The target is thioredoxin from Larkinella rosea.

Target sequence: MKYSDSRPHPAPIAKAVLLIFMPPERTARSQRASVRSLANSLQQHLGNQARVLKIDEATQPDVFRSFEITQTPSFVLVRQGVELWRQVGMTDEELLTLLSKRLQTS

Starting nanobody, numbered sequentially along the chain like the target: QVKLEESGGGLVQAGGSLRLSCAASGSTSRILYMGWFRQAPGKEREFVADITWDDGDTYYADSVKGRFTIYRDNYKNTVYLQMNSLKPEDTAVYYCNALGIRGFGFYWGQGTQVTVSS

This is the structural model for those sequences.
Amino acid sequence: MKYSDSRPHPAPIAKAVLLIFMPPERTARSQRASVRSLANSLQQHLGNQARVLKIDEATQPDVFRSFEITQTPSFVLVRQGVELWRQVGMTDEELLTLLSKRLQTS
Amino acid sequence: QVKLEESGGGLVQAGGSLRLSCAASGSTSRILYMGWFRQAPGKEREFVADITWDDGDTYYADSVKGRFTIYRDNYKNTVYLQMNSLKPEDTAVYYCNALGIRGFGFYWGQGTQVTVSS
Repeated sequence: MKYSDSRPHPAPIAKAVLLIFMPPERTARSQRASVRSLANSLQQHLGNQARVLKIDEATQPDVFRSFEITQTPSFVLVRQGVELWRQVGMTDEELLTLLSKRLQTS
Repeated sequence: QVKLEESGGGLVQAGGSLRLSCAASGSTSRILYMGWFRQAPGKEREFVADITWDDGDTYYADSVKGRFTIYRDNYKNTVYLQMNSLKPEDTAVYYCNALGIRGFGFYWGQGTQVTVSS
């Protein structure tokens, strides 16, 4: 590993990030609870492979705009600045399988 | 562009403590999380700890749980890693990592060496 060089060095490979765009609390409370439970389960199963981040439009509208999110829930997998995959809406029984597959091929 | 600058590494005897710092500068619009990875000689890089910027949620690797604490400064784009009860197996280059909202880039520091002697 080289230090003090003026040029960028290759960075260590970061773990992936799963962004979960949450249903709004005021108008979709039941669905929001289901997505929160799913987010917790995904974090447990993914361990160090990915960091699960819940994104609320009320506090983080810039993230919604950057990913052009118009429906919730939405799921976006990112690694090293690259979007690997996204899904609009719930298909919870296959989501862990899809994510595991995507994380293994990279 | 976000730049990450680590500091606080050095040589310490087993059982000792160090505090690493990572300051973010440049285009530091909303950071989503900051954290640490490490790489020992001849080993693969491994996750150490991270903290989310919005709600302060922390996550630790099992090997450092109870000994290391990650925390942030509310007034600076800076994260700290307090490392207590250091062991020789903690010897590694420690890299700061951040995920930023604009461009969704992963940003990495140049690393800071931590050496724990027996």

All structures and outcomes here were computed rather than measured, with each change judged by how a structure prediction model scored the interface.

The first candidate, Y33W+D50E+T52E+N97M, ranked lower than the starting nanobody, which remained the reference. Originally, the binder's Y33 in CDR1 rested against target L53, and its D50 in CDR2 formed salt bridges with target K15 and R51. Binder T52 only grazed the target, and N97 had no consistent contact. The candidate could not be placed reliably. Glutamate keeps the charge of aspartate but reaches farther, which may have strained the salt bridges, although any of the four replacements could have been responsible.

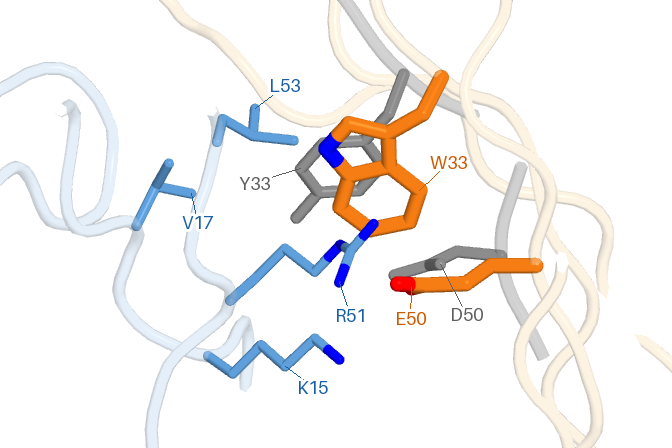
Y33W and D50E near target K15, V17, R51 and L53, with old side chains in gray, new ones in orange and target residues in blue. These views use one predicted model apiece and draw its polar contacts as dashes; a bond that most other predictions lack is treated as absent in the text.

Y33Q+I101R was predicted to diminish binding. Binder Y33 had covered target L53, while I101 in CDR3 had met target V63. Both replacements put polar groups where nonpolar surfaces had touched, a plausible reason why the model found no dependable binding position.

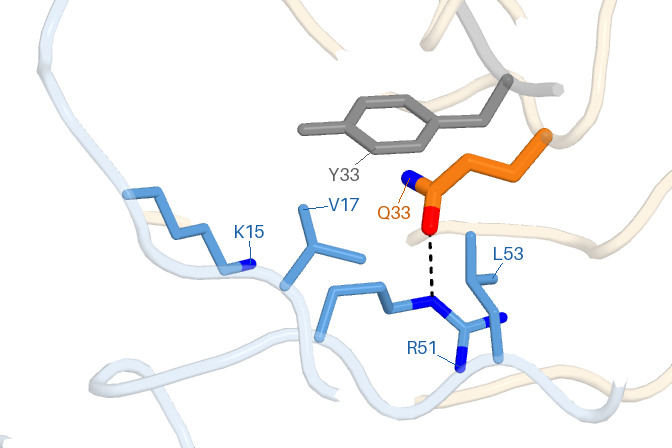
Y33Q beside target K15, V17, R51 and L53.

With Y33W+T52D+D54L+F106N, predicted binding was weaker. In the reference, binder D54 in CDR2 hydrogen-bonded to target T59 and touched Q60, and binder F106 in CDR3 lay against target A14. Leucine cannot make that hydrogen bond, and asparagine offers little hydrophobic surface. The candidate's placement was uncertain, however, and the loss could not be traced to one replacement.

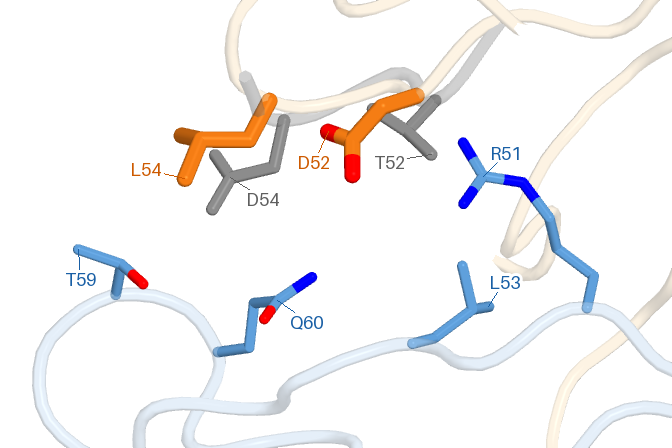
D54L and T52D laid onto the earlier design's pose, near target R51, L53, T59 and Q60.

D50T+T52Y was inferior by the score. Threonine removed the charge that had paired binder position 50 with target K15 and R51, while tyrosine added a large ring at position 52, which had only brushed target R51 and L53. Lost attraction or crowding could explain why no trustworthy complex emerged.

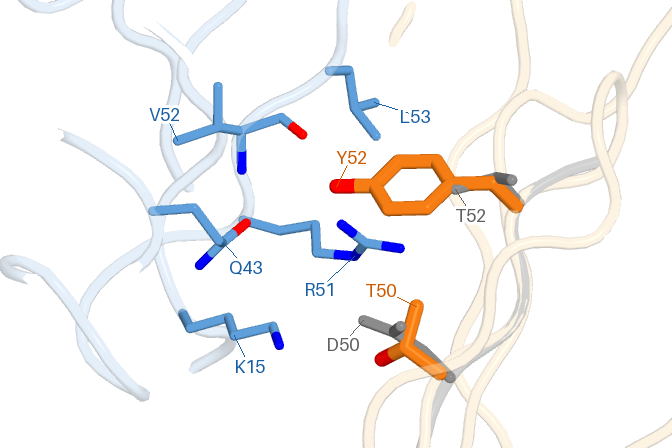
T52Y and D50T laid onto the earlier design's pose, near target K15, R51 and L53.

D54A+L99F+I101Y+F106Y was predicted to boost binding and became the reference. Binder A54 gave up the hydrogen bond to target T59 but still touched Q60. In CDR3, F99 kept the leucine's contact with target V17, and Y101 spread from V63 to the neighboring D62 and S66 on the target helix. Binder Y106 stayed against target A14 and added a hydrogen bond to the backbone of K15. Tyrosine offers both a flat ring and a polar tip, which probably suited these partly polar surfaces, though no replacement was tested alone.

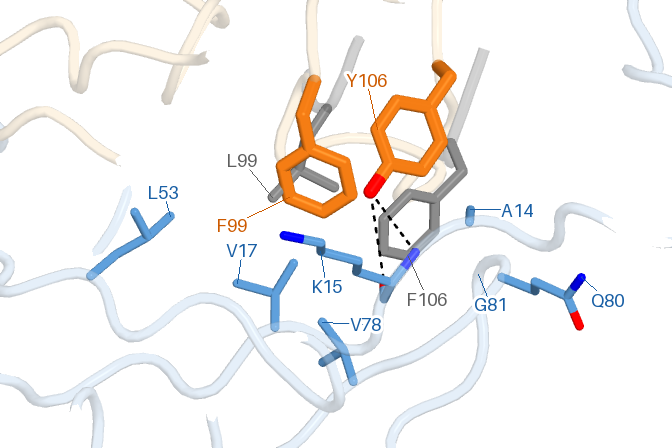
F106Y and L99F among target A14, K15, V17, L53 and V78.

Y33R+Y59L+G103S+F104P ranked far lower, and its docking was unreliable. Binder Y33 had contacted target V17, R51 and L53, so arginine would have brought a positive charge close to R51. Binder F104 in CDR3 had rested on target F67, V78 and G81, a patch that proline would cover poorly while also constraining the loop. Binder Y59 and G103 had made only glancing contacts, making the other two positions the likelier culprits.

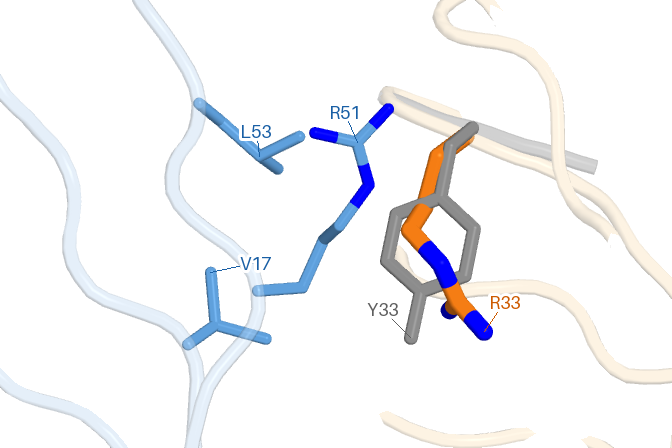
Y33R facing target V17, R51 and L53.

The single replacement L32D was predicted to be strongly deleterious. Binder L32 in CDR1 had sat against target L53, and with aspartate the model no longer settled on a binding position. Burying a carboxylate against a leucine strips away its water without supplying a partner, which probably accounted for the drop.

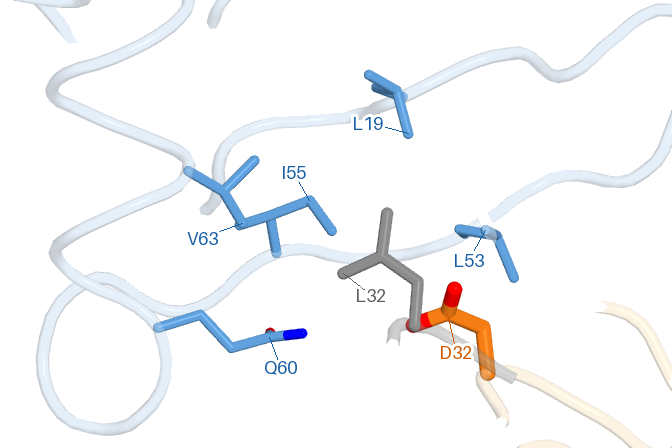
L32D near target L19, L53, I55, Q60 and V63.

Predicted binding was stronger with Y33L, which was carried forward. The binder's tyrosine had touched target V17, R51 and L53, whereas the leucine touched only R51 in this model. The contacts alone did not explain the gain. A smaller nonpolar side chain may have let the surrounding residues fit more comfortably.

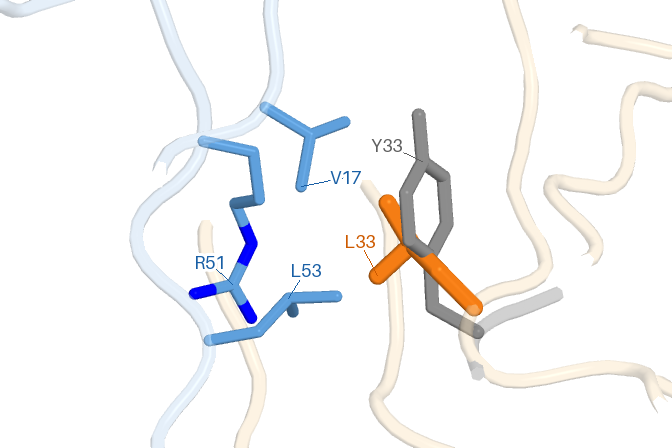
Y33L beside target V17, R51 and L53.

D50Y+T58D+G105H+Y106H was far inferior by the score and yielded no credible complex. It removed the salt bridges from binder D50 to target K15 and R51. It also replaced binder Y106, which had lain on target A14 and K15 and hydrogen-bonded to the K15 backbone. Binder T58 and G105 had been peripheral, although giving a glycine a side chain can disturb a loop. The individual effects could not be separated.

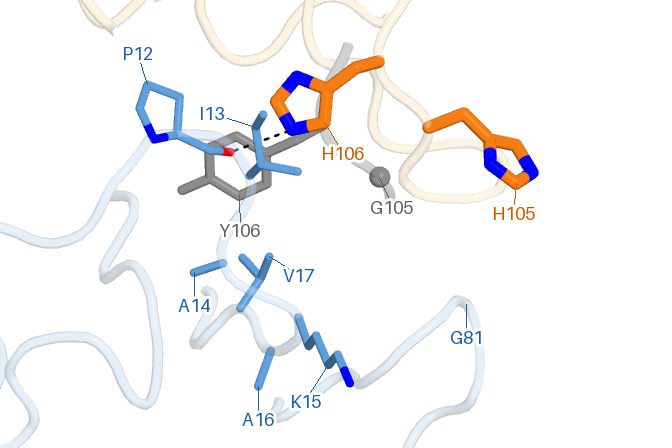
Y106H and G105H near target A14, K15, V17 and G81.

L32F was predicted to diminish binding sharply. The binder's new phenylalanine kept the contact with target L53 and reached V63, and binder R30 gained a salt bridge with target D62. These added contacts did not account for the result, though the ring may have been too bulky for the site. Together with L32D, this suggested that position 32 needed both nonpolar character and moderate size.

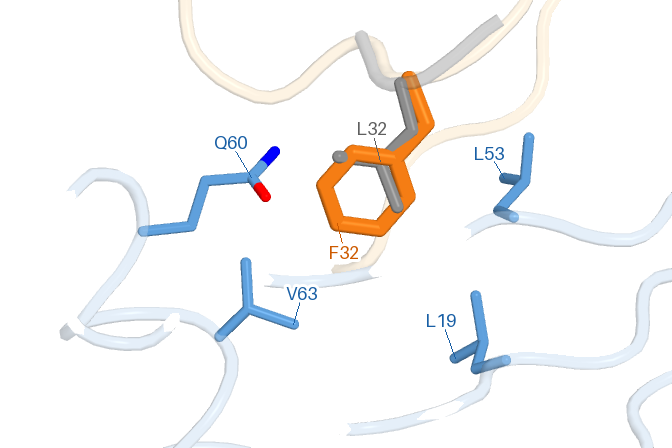
L32F near target L19, L53, Q60 and V63.

For Y59Q+F99K, predicted binding was much weaker, and the binder's position became uncertain. Binder Y59 in CDR2 had leaned on target Q43, while F99 had covered target V17, L53 and V78. Putting a charged lysine into that hydrophobic cluster was the likelier cause, but the glutamine may have contributed.

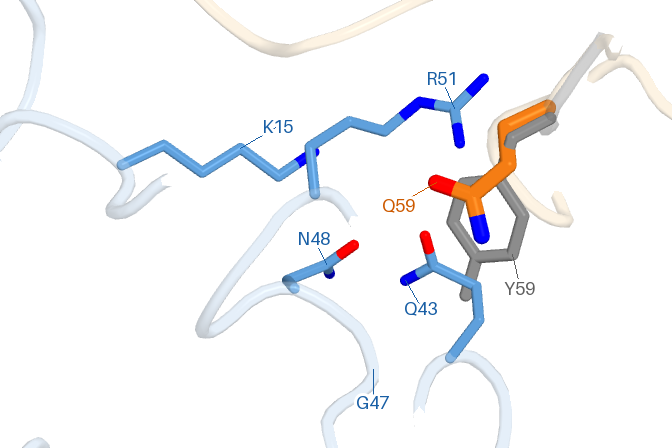
Y59Q near target K15, Q43, G47, N48 and R51.

Y101F+F104I was predicted to be about neutral, so the reference stayed as it was. Binder F101 retained target D62, V63 and S66 and added F67, suggesting that the tyrosine's hydroxyl was dispensable. Binder I104 kept a backbone-to-backbone hydrogen bond with target G81 but lost the packing against F67, V78 and G81. A gain and a loss may have cancelled.

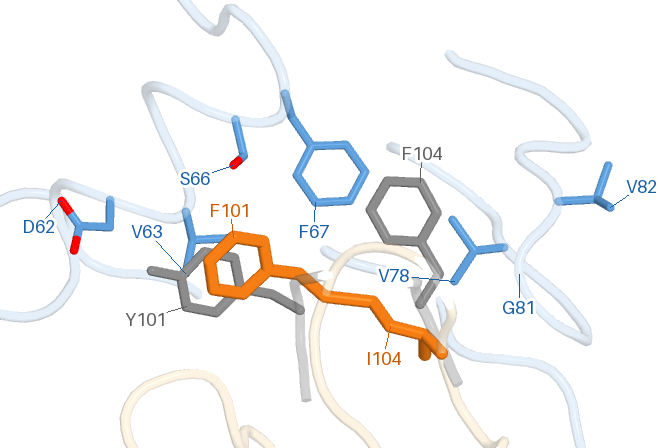
Y101F and F104I near target D62, V63, S66, F67, V78 and G81.

G103S+F104L ranked higher and became the reference. Binder S103 merely skimmed target G81, losing the backbone hydrogen bond that the glycine had made. Binder L104 preserved its own backbone bond to G81 and, unlike isoleucine, all of the phenylalanine's contacts with target F67, V78 and G81. Leucine branches farther from the backbone than isoleucine and may have fitted this patch better. With no new contact and two simultaneous replacements, the source of the gain remained unclear.

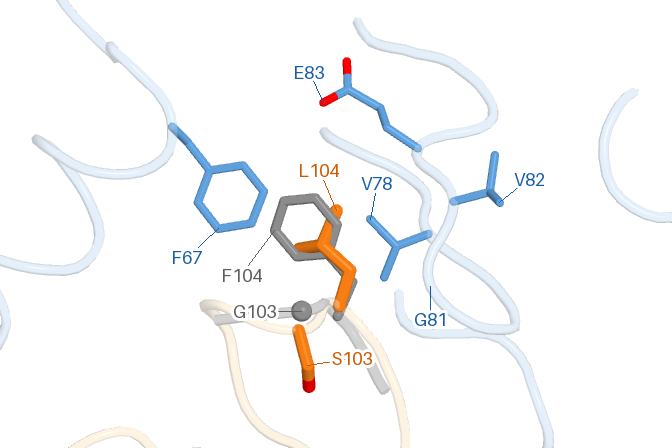
F104L and G103S near target F67, V78, G81, V82 and E83.

G100S was predicted to be beneficial and was kept. Neither glycine nor serine at this CDR3 position touched the target consistently, so contacts offered no explanation. Serine allows fewer backbone conformations and may have steadied the loop between binder F99 and Y101.

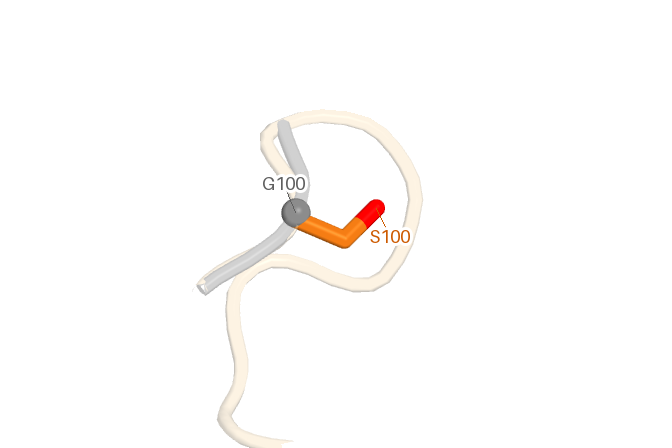
G100S, with no target residue close enough to be drawn.

T58V+Y59Q+L104Y+Y106Q was predicted to be deleterious. Binder Q59 still touched target R51 but lost the tyrosine's contacts with Q43 and G47. Binder Q106 traded packing on target K15 and V17 for contact with A14 and a hydrogen bond to the K15 backbone. Binder Y104 reproduced the leucine's contacts, V58 stayed marginal, and F99 picked up target L53. Losing the rings at 59 and 106 may have outweighed the additions.

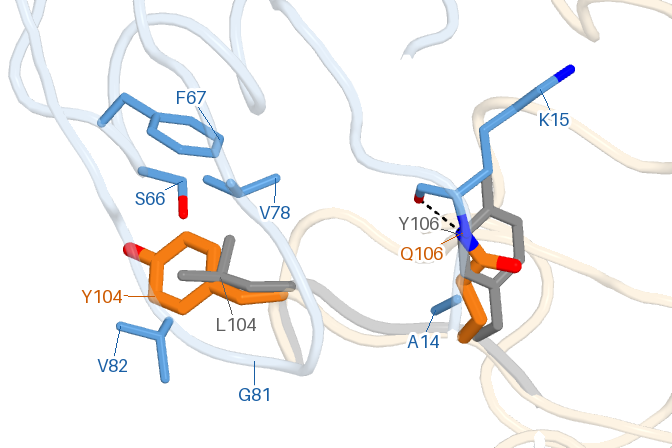
L104Y and Y106Q near target A14, K15, F67, V78 and G81.

T52Q+W53L+Y59H+R102I was superior by the score and became the reference. Where the binder's threonine had hardly reached the target, Q52 lay against target L53 and hydrogen-bonded to the backbone of K54. Binder H59 let go of target G47, kept Q43 and R51, and added a hydrogen bond to R51. The binder's own position 53 remained without a stable contact, and position 102 still only grazed target S66. The two new hydrogen bonds were a plausible source of the gain, although neither was isolated.

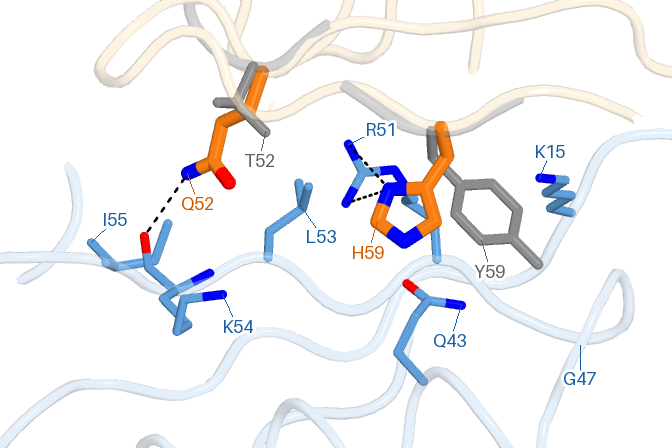
Y59H and T52Q near target Q43, R51, L53 and K54.

L33M+D50Y+T58K+L104F ranked much lower. The binder shifted on the target, and both its D50 and D57 salt bridges to target R51 disappeared, as did the backbone hydrogen bond between D57 and R51. Binder M33 kept target L53 but lost R51, K58 had no regular contact, and A54 left target Q60. Binder F104 retained its packing but lost the backbone bond to target G81. New contacts from binder R30, L32 and Q52 apparently did not compensate. Removing an acid and adding a base near target R51 may have driven the shift.

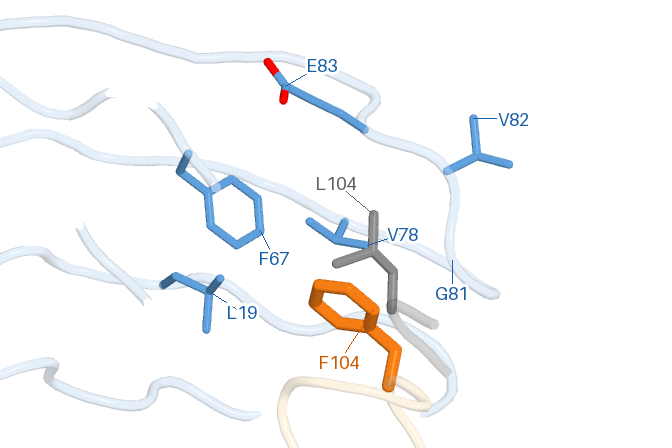
L104F near target L19, F67, V78, G81, V82 and E83.

The best design was therefore the reference established by T52Q+W53L+Y59H+R102I, which also carried D54A+L99F+I101Y+F106Y, Y33L, G103S+F104L and G100S. It ranked far higher than the starting nanobody, and its interface was predicted with confidence.

Final sequence: QVKLEESGGGLVQAGGSLRLSCAASGSTSRILLMGWFRQAPGKEREFVADIQLADGDTHYADSVKGRFTIYRDNYKNTVYLQMNSLKPEDTAVYYCNAFSYISLGYYWGQGTQVTVSS

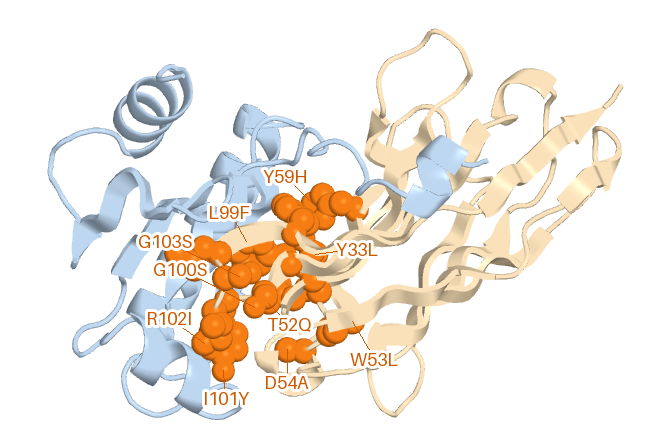
The final complex, with the target in pale blue, the binder in pale orange and side chains that differ from the start as orange spheres.

The predictions favored a binder that covered the target's hydrophobic strands and surrounded its R51 with polar partners. At binder positions 32 and 33, they favored leucines against target L53 and R51. In CDR2, the preferred arrangement had D50 and D57 forming salt bridges with target R51, H59 hydrogen-bonding to it, and Q52 reaching the target's K54 backbone. In CDR3, it had phenylalanine at 99 on target V17 and V78, an aromatic ring at 101 along the D62 to F67 helix, leucine at 104 on F67, V78 and G81, and tyrosine at 106 on A14 and V17. Serine was preferred to glycine at binder position 100 despite making no steady contact. Framework residues R45, F47 and W108 of the binder touched target P12 and K15 but were never varied.

The clearest things to avoid were aspartate or phenylalanine at binder position 32, each predicted to weaken binding greatly on its own. Evidence from combined replacements also argued, less firmly, against changing binder D50, placing charged side chains at 33, 99 or 101, putting proline at 104, and giving up the tyrosine at 106.